Scientist: A small alanine on one of the target's helices sits ringed by binder side chains. It belongs to 5-carboxymethyl-2-hydroxymuconate Delta-isomerase from Limnobacter, and the binder is a 117-residue nanobody.

The target sequence is: MPHVTVEYSSNLSTLDVPWVLYKLNQCLVDLDIFQESDIKTRAYRADPFLIGLQDEAVEHAFFVVRVEMLSGRERAVKVQVGQALLRTLEVLRIGLPEVTTQLTVQVQEIEPEIYFKSYTTGD

The starting nanobody is: QVQLQESGGGLVQAGGSLRLSCKASGIIIRKNLLTWYRQAPGKERELVALINIRGLTYTVDSVKGRFTISRDNVQNTVYLEMNNLKPEDTAVYYCNAVNPKTNVSYWGQGTQVTVSS

This is the structural model for those sequences.
Amino acid sequence: MPHVTVEYSSNLSTLDVPWVLYKLNQCLVDLDIFQESDIKTRAYRADPFLIGLQDEAVEHAFFVVRVEMLSGRERAVKVQVGQALLRTLEVLRIGLPEVTTQLTVQVQEIEPEIYFKSYTTGD
Amino acid sequence: QVQLQESGGGLVQAGGSLRLSCKASGIIIRKNLLTWYRQAPGKERELVALINIRGLTYTVDSVKGRFTISRDNVQNTVYLEMNNLKPEDTAVYYCNAVNPKTNVSYWGQGTQVTVSS
Repeated sequence: MPHVTVEYSSNLSTLDVPWVLYKLNQCLVDLDIFQESDIKTRAYRADPFLIGLQDEAVEHAFFVVRVEMLSGRERAVKVQVGQALLRTLEVLRIGLPEVTTQLTVQVQEIEPEIYFKSYTTGD
Repeated sequence: QVQLQESGGGLVQAGGSLRLSCKASGIIIRKNLLTWYRQAPGKERELVALINIRGLTYTVDSVKGRFTISRDNVQNTVYLEMNNLKPEDTAVYYCNAVNPKTNVSYWGQGTQVTVSS
């Protein structure tokens, strides 16, 4: 663990999603709190989507990052994860001209005693 | 033995300034996530500011622009510079260090800050 899920509105269609996922993983590696091979990031394009009641004069978008990590870390560690990821999105300038894009990061905890993991090989 | 010793607290008038210090021994502060917390009477302990091993800082909105966290890796000391103090900032301020690899955590004893109107 961690598991990272990106969800974004389909009107962000020119976004370089593979590059964003790479930069999010690089951010998490640089915090030095996770094993690199345990960081699993995926993205989902939301189509259709709706934000509020949609004003024709203003176009809106969202880009949401959810990080699931095992519980037991200090509060400051979890705050650092959320803030570092949000800053990464801001530096990447996620969005389009004349589109108001909401960037959010959420950190969720999973109880270690009910998280199960195994490995398989291609034998 | 690891110790974190806070100092620099006291009584100050509203609008005034204080600088808190947290001197560490037995750990290297550059290798730790460093955080200032505070706890007002009857309230839960809350995070105020942090600085990570790469020097990235975060400060909560209620003190943003007034408080600044910094560190001196040579003196093994972390600071909280508090400006434009308000009565709402009255609390015991605690220094915390977390090793990000091991999650081992250390706390100081706290220093009282009292802001009078």

How do they meet?

Colleague: The structures here are models, so every effect on binding is a prediction rather than a measurement. Numbering each chain sequentially, without an antibody scheme, that alanine is A76. The binder's L33, T35, L47 and L50 surround it, while its CDR2 runs along the helix past target Q80, Q83 and R87. CDR3 meets the target loops carrying D32 and G72 to E74.

Scientist: Would P100V make this binder worse or better?

Colleague: Better, by prediction. In CDR3, P100 makes a backbone hydrogen bond to target R73. Valine keeps it and also packs against target I33. That hydrophobic contact plausibly outweighs the loss of a hydrogen bond from binder N103 to the target's E74 backbone. This variant becomes the running best.

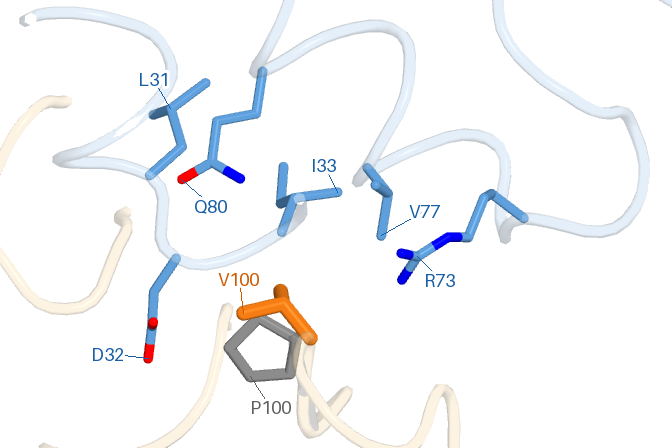
P100V near target I33 and R73, with the old side chain gray, the new one orange and target residues blue. The close-ups each come from a single predicted structure, whose polar contacts are dashed; the description keeps to bonds found in a majority of the models.

Scientist: If we swap in R54Y/K101N, does the binder hold on any differently?

Colleague: Yes, it is predicted to lose much of its hold. Binder R54 hydrogen-bonds to the backbone of target D30, and K101 forms a salt bridge with target D32. The variant has no reliable placement on the target. Removing positive charge beside an acidic loop is a plausible cause, but the two mutations can't be separated. Neither is kept.

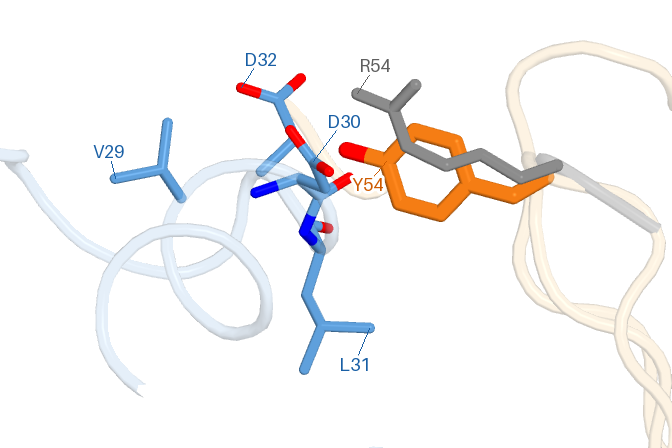
R54Y laid onto the earlier design's pose, near target D30 and D32.

Scientist: Is L33Y deleterious to binding?

Colleague: Yes, severely so in the prediction. Leucine in this CDR1 position nestles against target A76, V77 and Q80. With tyrosine, no convincing complex emerges. A long ring with a polar tip probably can't fit so close to the helix, and L33 stays.

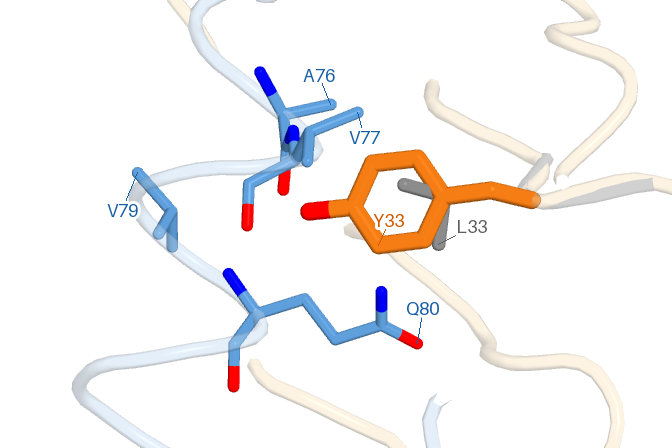
L33Y laid onto the earlier design's pose, near target A76, V77 and Q80.

Scientist: Where does L33V fall: stronger binder, weaker binder or no change?

Colleague: A much weaker predicted binder, again without a dependable pose. Valine is hydrophobic too, but shorter and branched nearer the backbone, so it may not reach the surface leucine covers. With both a larger and a smaller residue faring badly, the position appears to need leucine's shape. We keep it.

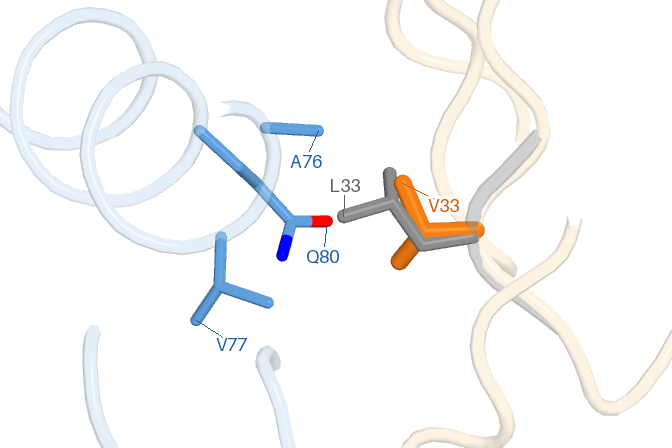
L33V laid onto the earlier design's pose, near target A76, V77 and Q80.

Scientist: Does L56Q/N103Y improve binding, or is it a liability?

Colleague: It's a large predicted liability. In the running best, L56 in CDR2 rests on target A84, while N103 in CDR3 hydrogen-bonds to the target's G72 backbone and lies against R73. The variant's placement is uncertain. One mutation makes a hydrophobic contact polar and the other replaces a compact amide with a ring, so either could be responsible. Both are dropped.

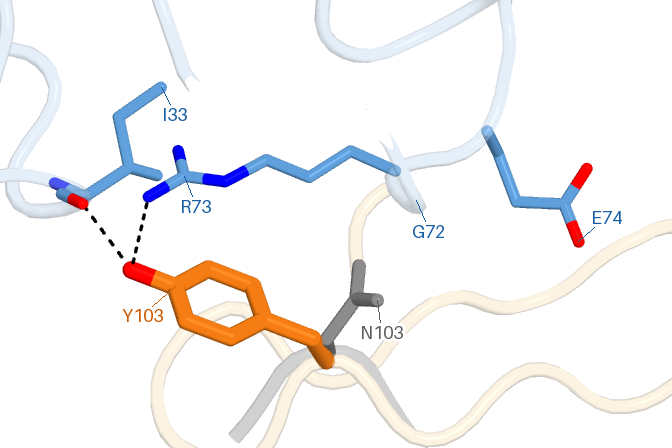
N103Y near target G72, R73 and E74.

Scientist: Is binding preserved in Y58R/N103R?

Colleague: No, it's expected to fall sharply. Binder Y58 normally covers target V79 and Q83, and N103 holds the loop at G72. The model finds no trustworthy arrangement with the arginines. One would put charge on a hydrophobic patch and the other beside target R73, though this pair can't show which matters more. The running best stands.

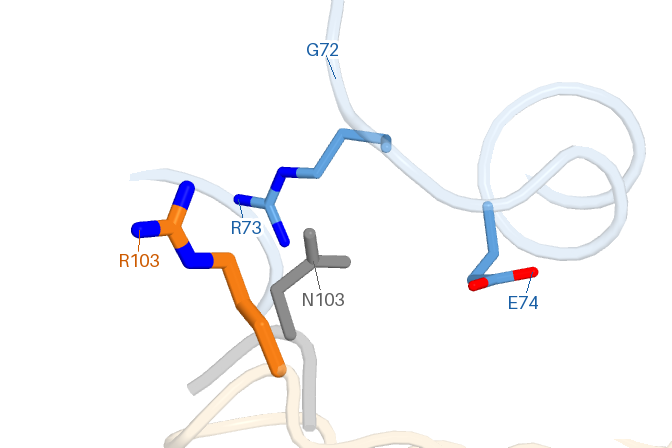
N103R laid onto the earlier design's pose, near target G72, R73 and E74.

Scientist: Would T35V make the binder worse or better?

Colleague: Neither, in the prediction. Threonine and valine have nearly the same shape, and both touch target A76 from CDR1, so the hydroxyl seems dispensable. Binder N103 regains its hydrogen bond to the target's E74 backbone, with no evident benefit. T35 remains.

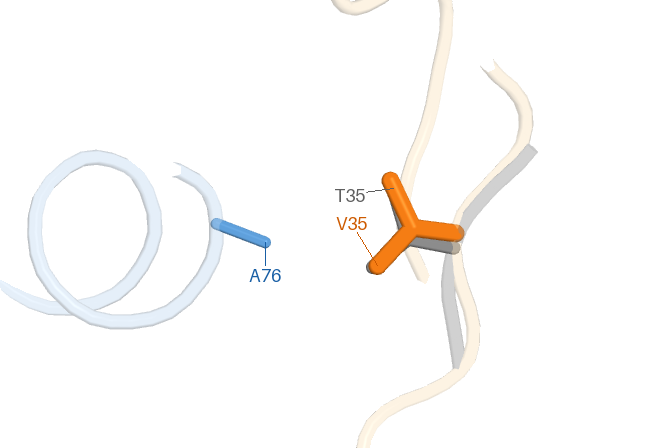
T35V beside target A76.

Scientist: With N103Y alone, does the binder hold on any differently?

Colleague: Yes, its predicted grip is far weaker, and no reliable pose remains. Asparagine's short amide can bond to the target's G72 backbone while tucked against R73, a geometry tyrosine is unlikely to reproduce. This mutation could by itself account for the L56Q/N103Y result, leaving L56Q unjudged. N103 stays.

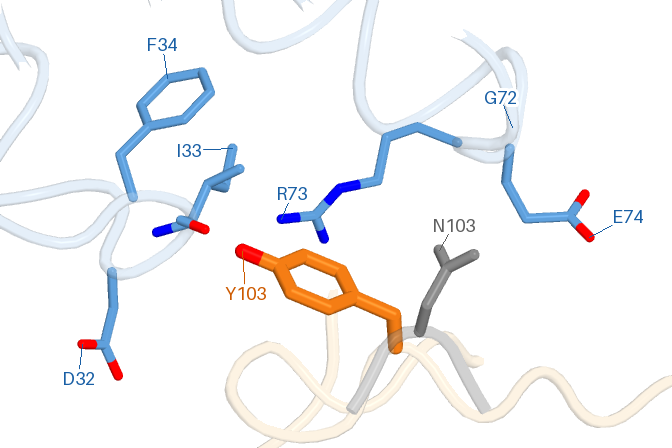
N103Y laid onto the earlier design's pose, near target G72, R73 and E74.

Scientist: Is L50T/Y58L deleterious?

Colleague: Yes, the prediction is weaker binding. L50 in CDR2 spans target A76, V79 and Q80, whereas threonine only grazes A76. Leucine at binder position 58 still meets target V79 and Q83, as tyrosine does. The lost packing points toward L50T, although the smaller side chain at 58 may contribute. Neither carries forward.

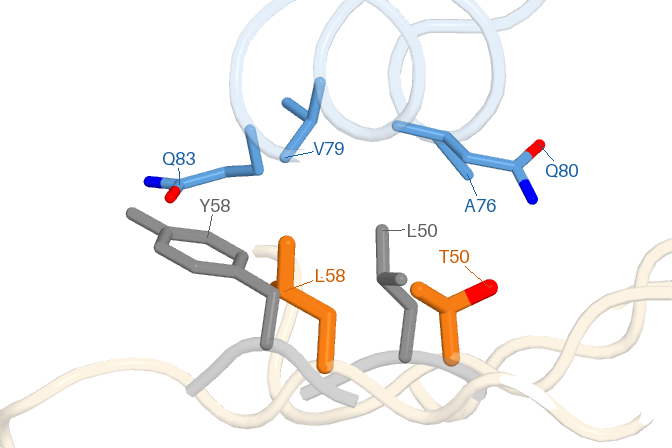
L50T and Y58L near target A76, V79, Q80 and Q83.

Scientist: Which bin for L56F/K101R: stronger, weaker or unchanged?

Colleague: Stronger, as modeled. Where binder L56 touches target A84, phenylalanine spreads across Q83, A84 and R87. A flat ring suits the small alanine and the aliphatic stems of its neighbors. R101 keeps lysine's packing and salt bridge with target D32. The wider coverage is a likely explanation, but neither mutation is isolated. Both join P100V in the running best.

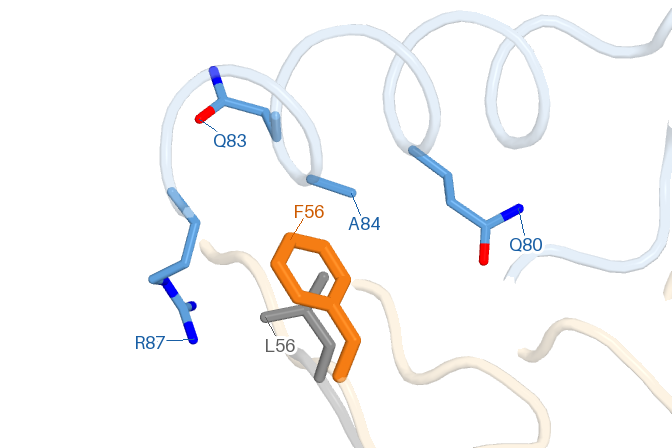
L56F near target Q83, A84 and R87.

Scientist: Does R54Y/V98I improve binding, or is it a liability?

Colleague: A major liability, by prediction. Y54 still leans on target D30 but lacks arginine's hydrogen bond to its backbone. In CDR3, V98 touches target E74, and isoleucine reaches V77 as well. The missing bond may matter, and an added contact could mean crowding, but the blame can't be divided here. We keep neither.

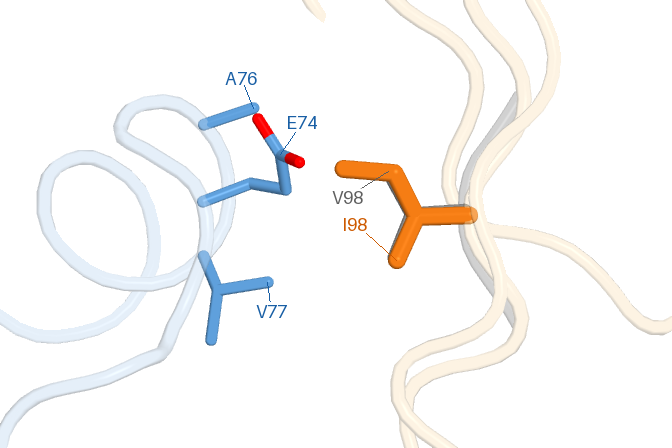
V98I near target E74 and V77.

Scientist: Is binding preserved in V100I/R101Q?

Colleague: No, predicted binding is reduced. I100 makes the same contacts as valine now does, packing on target D32 and I33 with a backbone bond to R73. Q101 trades arginine's packing and salt bridge for a hydrogen bond to the D32 backbone. Binder R54 picks up a salt bridge with D32, apparently without making up the difference. I suspect the lost charge at 101, though isoleucine's bulk isn't ruled out. The running best is unchanged.

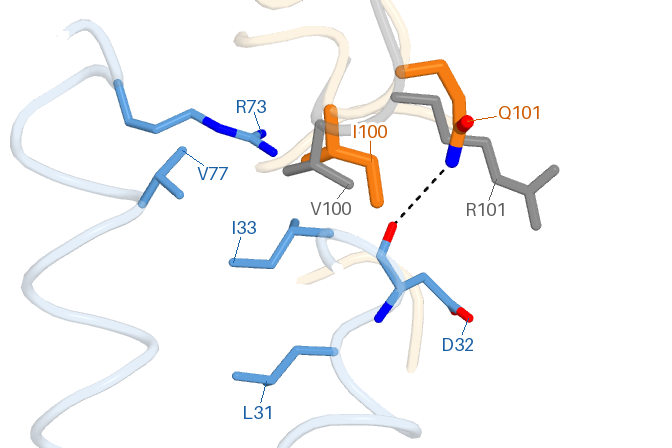
V100I and R101Q near target D32, I33 and R73.

Scientist: Would R54N/N103Y make the binder worse or better?

Colleague: Far worse, the prediction says. The original residues bond to the target backbone at D30 and G72, and the variant has no credible pose. Since N103Y is so damaging alone, this tells us little about R54N. The pair is set aside.

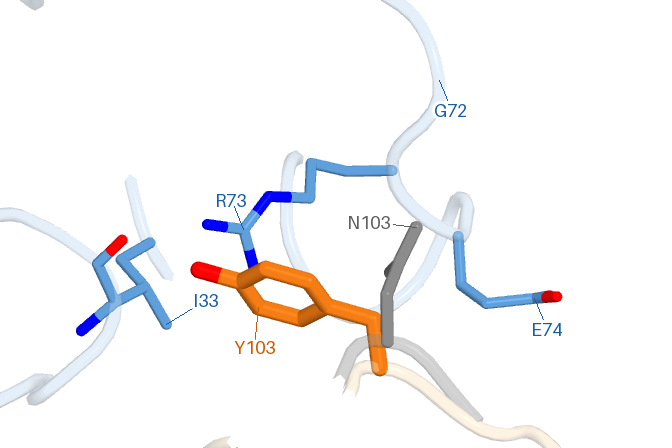
N103Y laid onto the earlier design's pose, near target G72, R73 and E74.

Scientist: If we swap in V100Y, does the hold change?

Colleague: Yes, it's expected to loosen greatly. Binder V100 fits against target D32 and I33, with its backbone bonded to R73. With tyrosine the complex can't be placed reliably, suggesting that the space between those target loops takes a compact side chain but not a large ring. V100 stays.

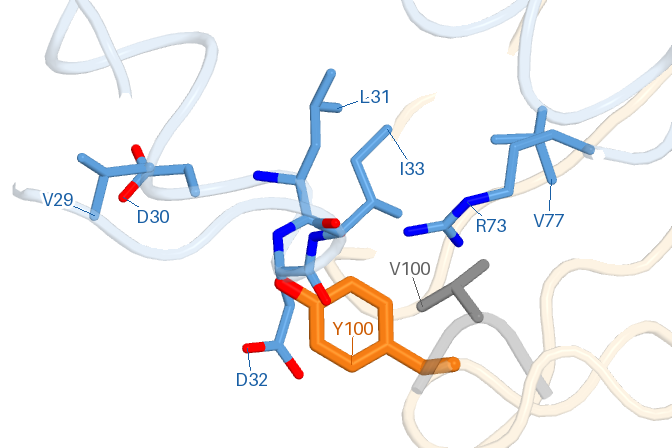
V100Y laid onto the earlier design's pose, near target D32, I33 and R73.

Scientist: Is I53K/R54N deleterious?

Colleague: No, it's predicted to be advantageous. I53 in CDR2 only brushes target D32, but lysine packs against it and forms a salt bridge, alongside the one from binder R101. N54 gives up arginine's packing on target D30 yet retains the hydrogen bond to its backbone. So position 54 needn't be charged in this setting, and the positive charge may be better placed at 53. The mutations share the credit, and both enter the running best.

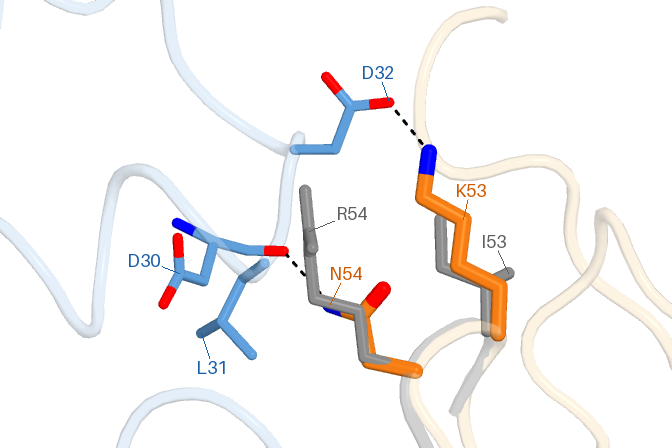
I53K and R54N near target D30 and D32.

Scientist: And V98I alone: stronger, weaker or no change?

Colleague: Weaker, in the model. Isoleucine again adds target V77 to valine's contact with E74, but binder N103 no longer packs on target R73. The extra methyl group may nudge CDR3 out of its fit. It could also explain part of the larger predicted loss with R54Y/V98I. We retain V98.

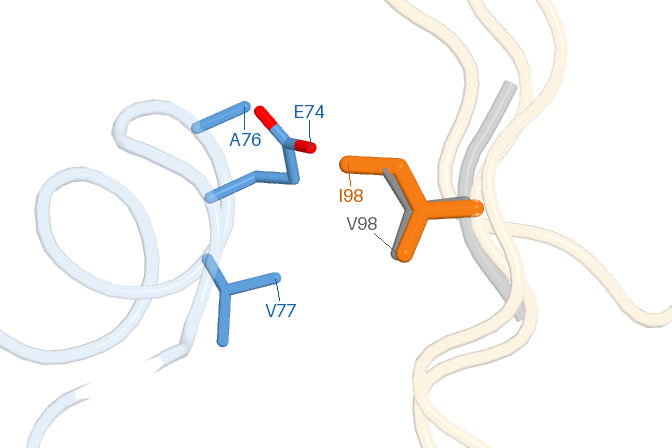
V98I near target E74 and V77.

Scientist: Does L50G/N103M improve binding, or is it a liability?

Colleague: It's a serious predicted liability, with no dependable pose. Glycine removes the binder side chain covering target A76, V79 and Q80, and methionine lacks the amide that bonds to target G72. Either could be enough, and neither is adopted.

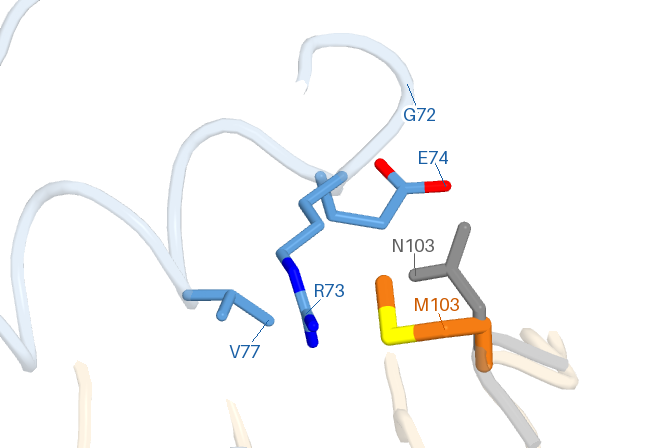
N103M near target G72, R73 and E74.

Scientist: Which design comes out best overall?

Colleague: The one carrying I53K/R54N/L56F/P100V/K101R. It is predicted to bind far better than the start, with a confidently modeled interface.

Its sequence is: QVQLQESGGGLVQAGGSLRLSCKASGIIIRKNLLTWYRQAPGKERELVALINKNGFTYTVDSVKGRFTISRDNVQNTVYLEMNNLKPEDTAVYYCNAVNVRTNVSYWGQGTQVTVSS

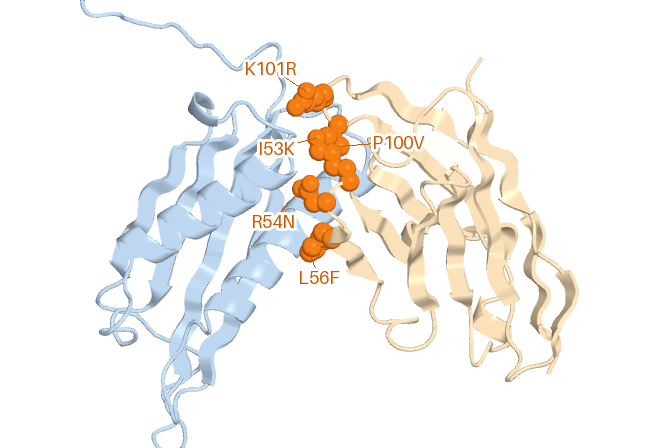
The final complex, with the target pale blue, the binder pale orange and side chains that differ from the start as orange spheres.

Scientist: So what does this target want from a binder?

Colleague: The predictions favor close hydrophobic packing on the target helix around A76, V77 and V79. That means leucine at binder 33 and probably 50, threonine or valine at 35, and support from L47 and Y58. Farther along, the favored design lays F56 over target Q83, A84 and R87, while its N52 hydrogen-bonds to Q80.

At the target loops, the predictions favor positive side chains at binder 53 and 101 facing D32, and a hydrogen-bond donor at 54 that reaches the D30 backbone. CDR3 does best with valines at 98 and 100, and with asparagine at 103 bonding to target G72.

They argue against tyrosine at binder 33, 100 or 103, shrinking L33 and enlarging V98. From paired mutations, and so less certainly, they also discourage trimming L50, neutralizing 101, tyrosine at 54 and other replacements for N103.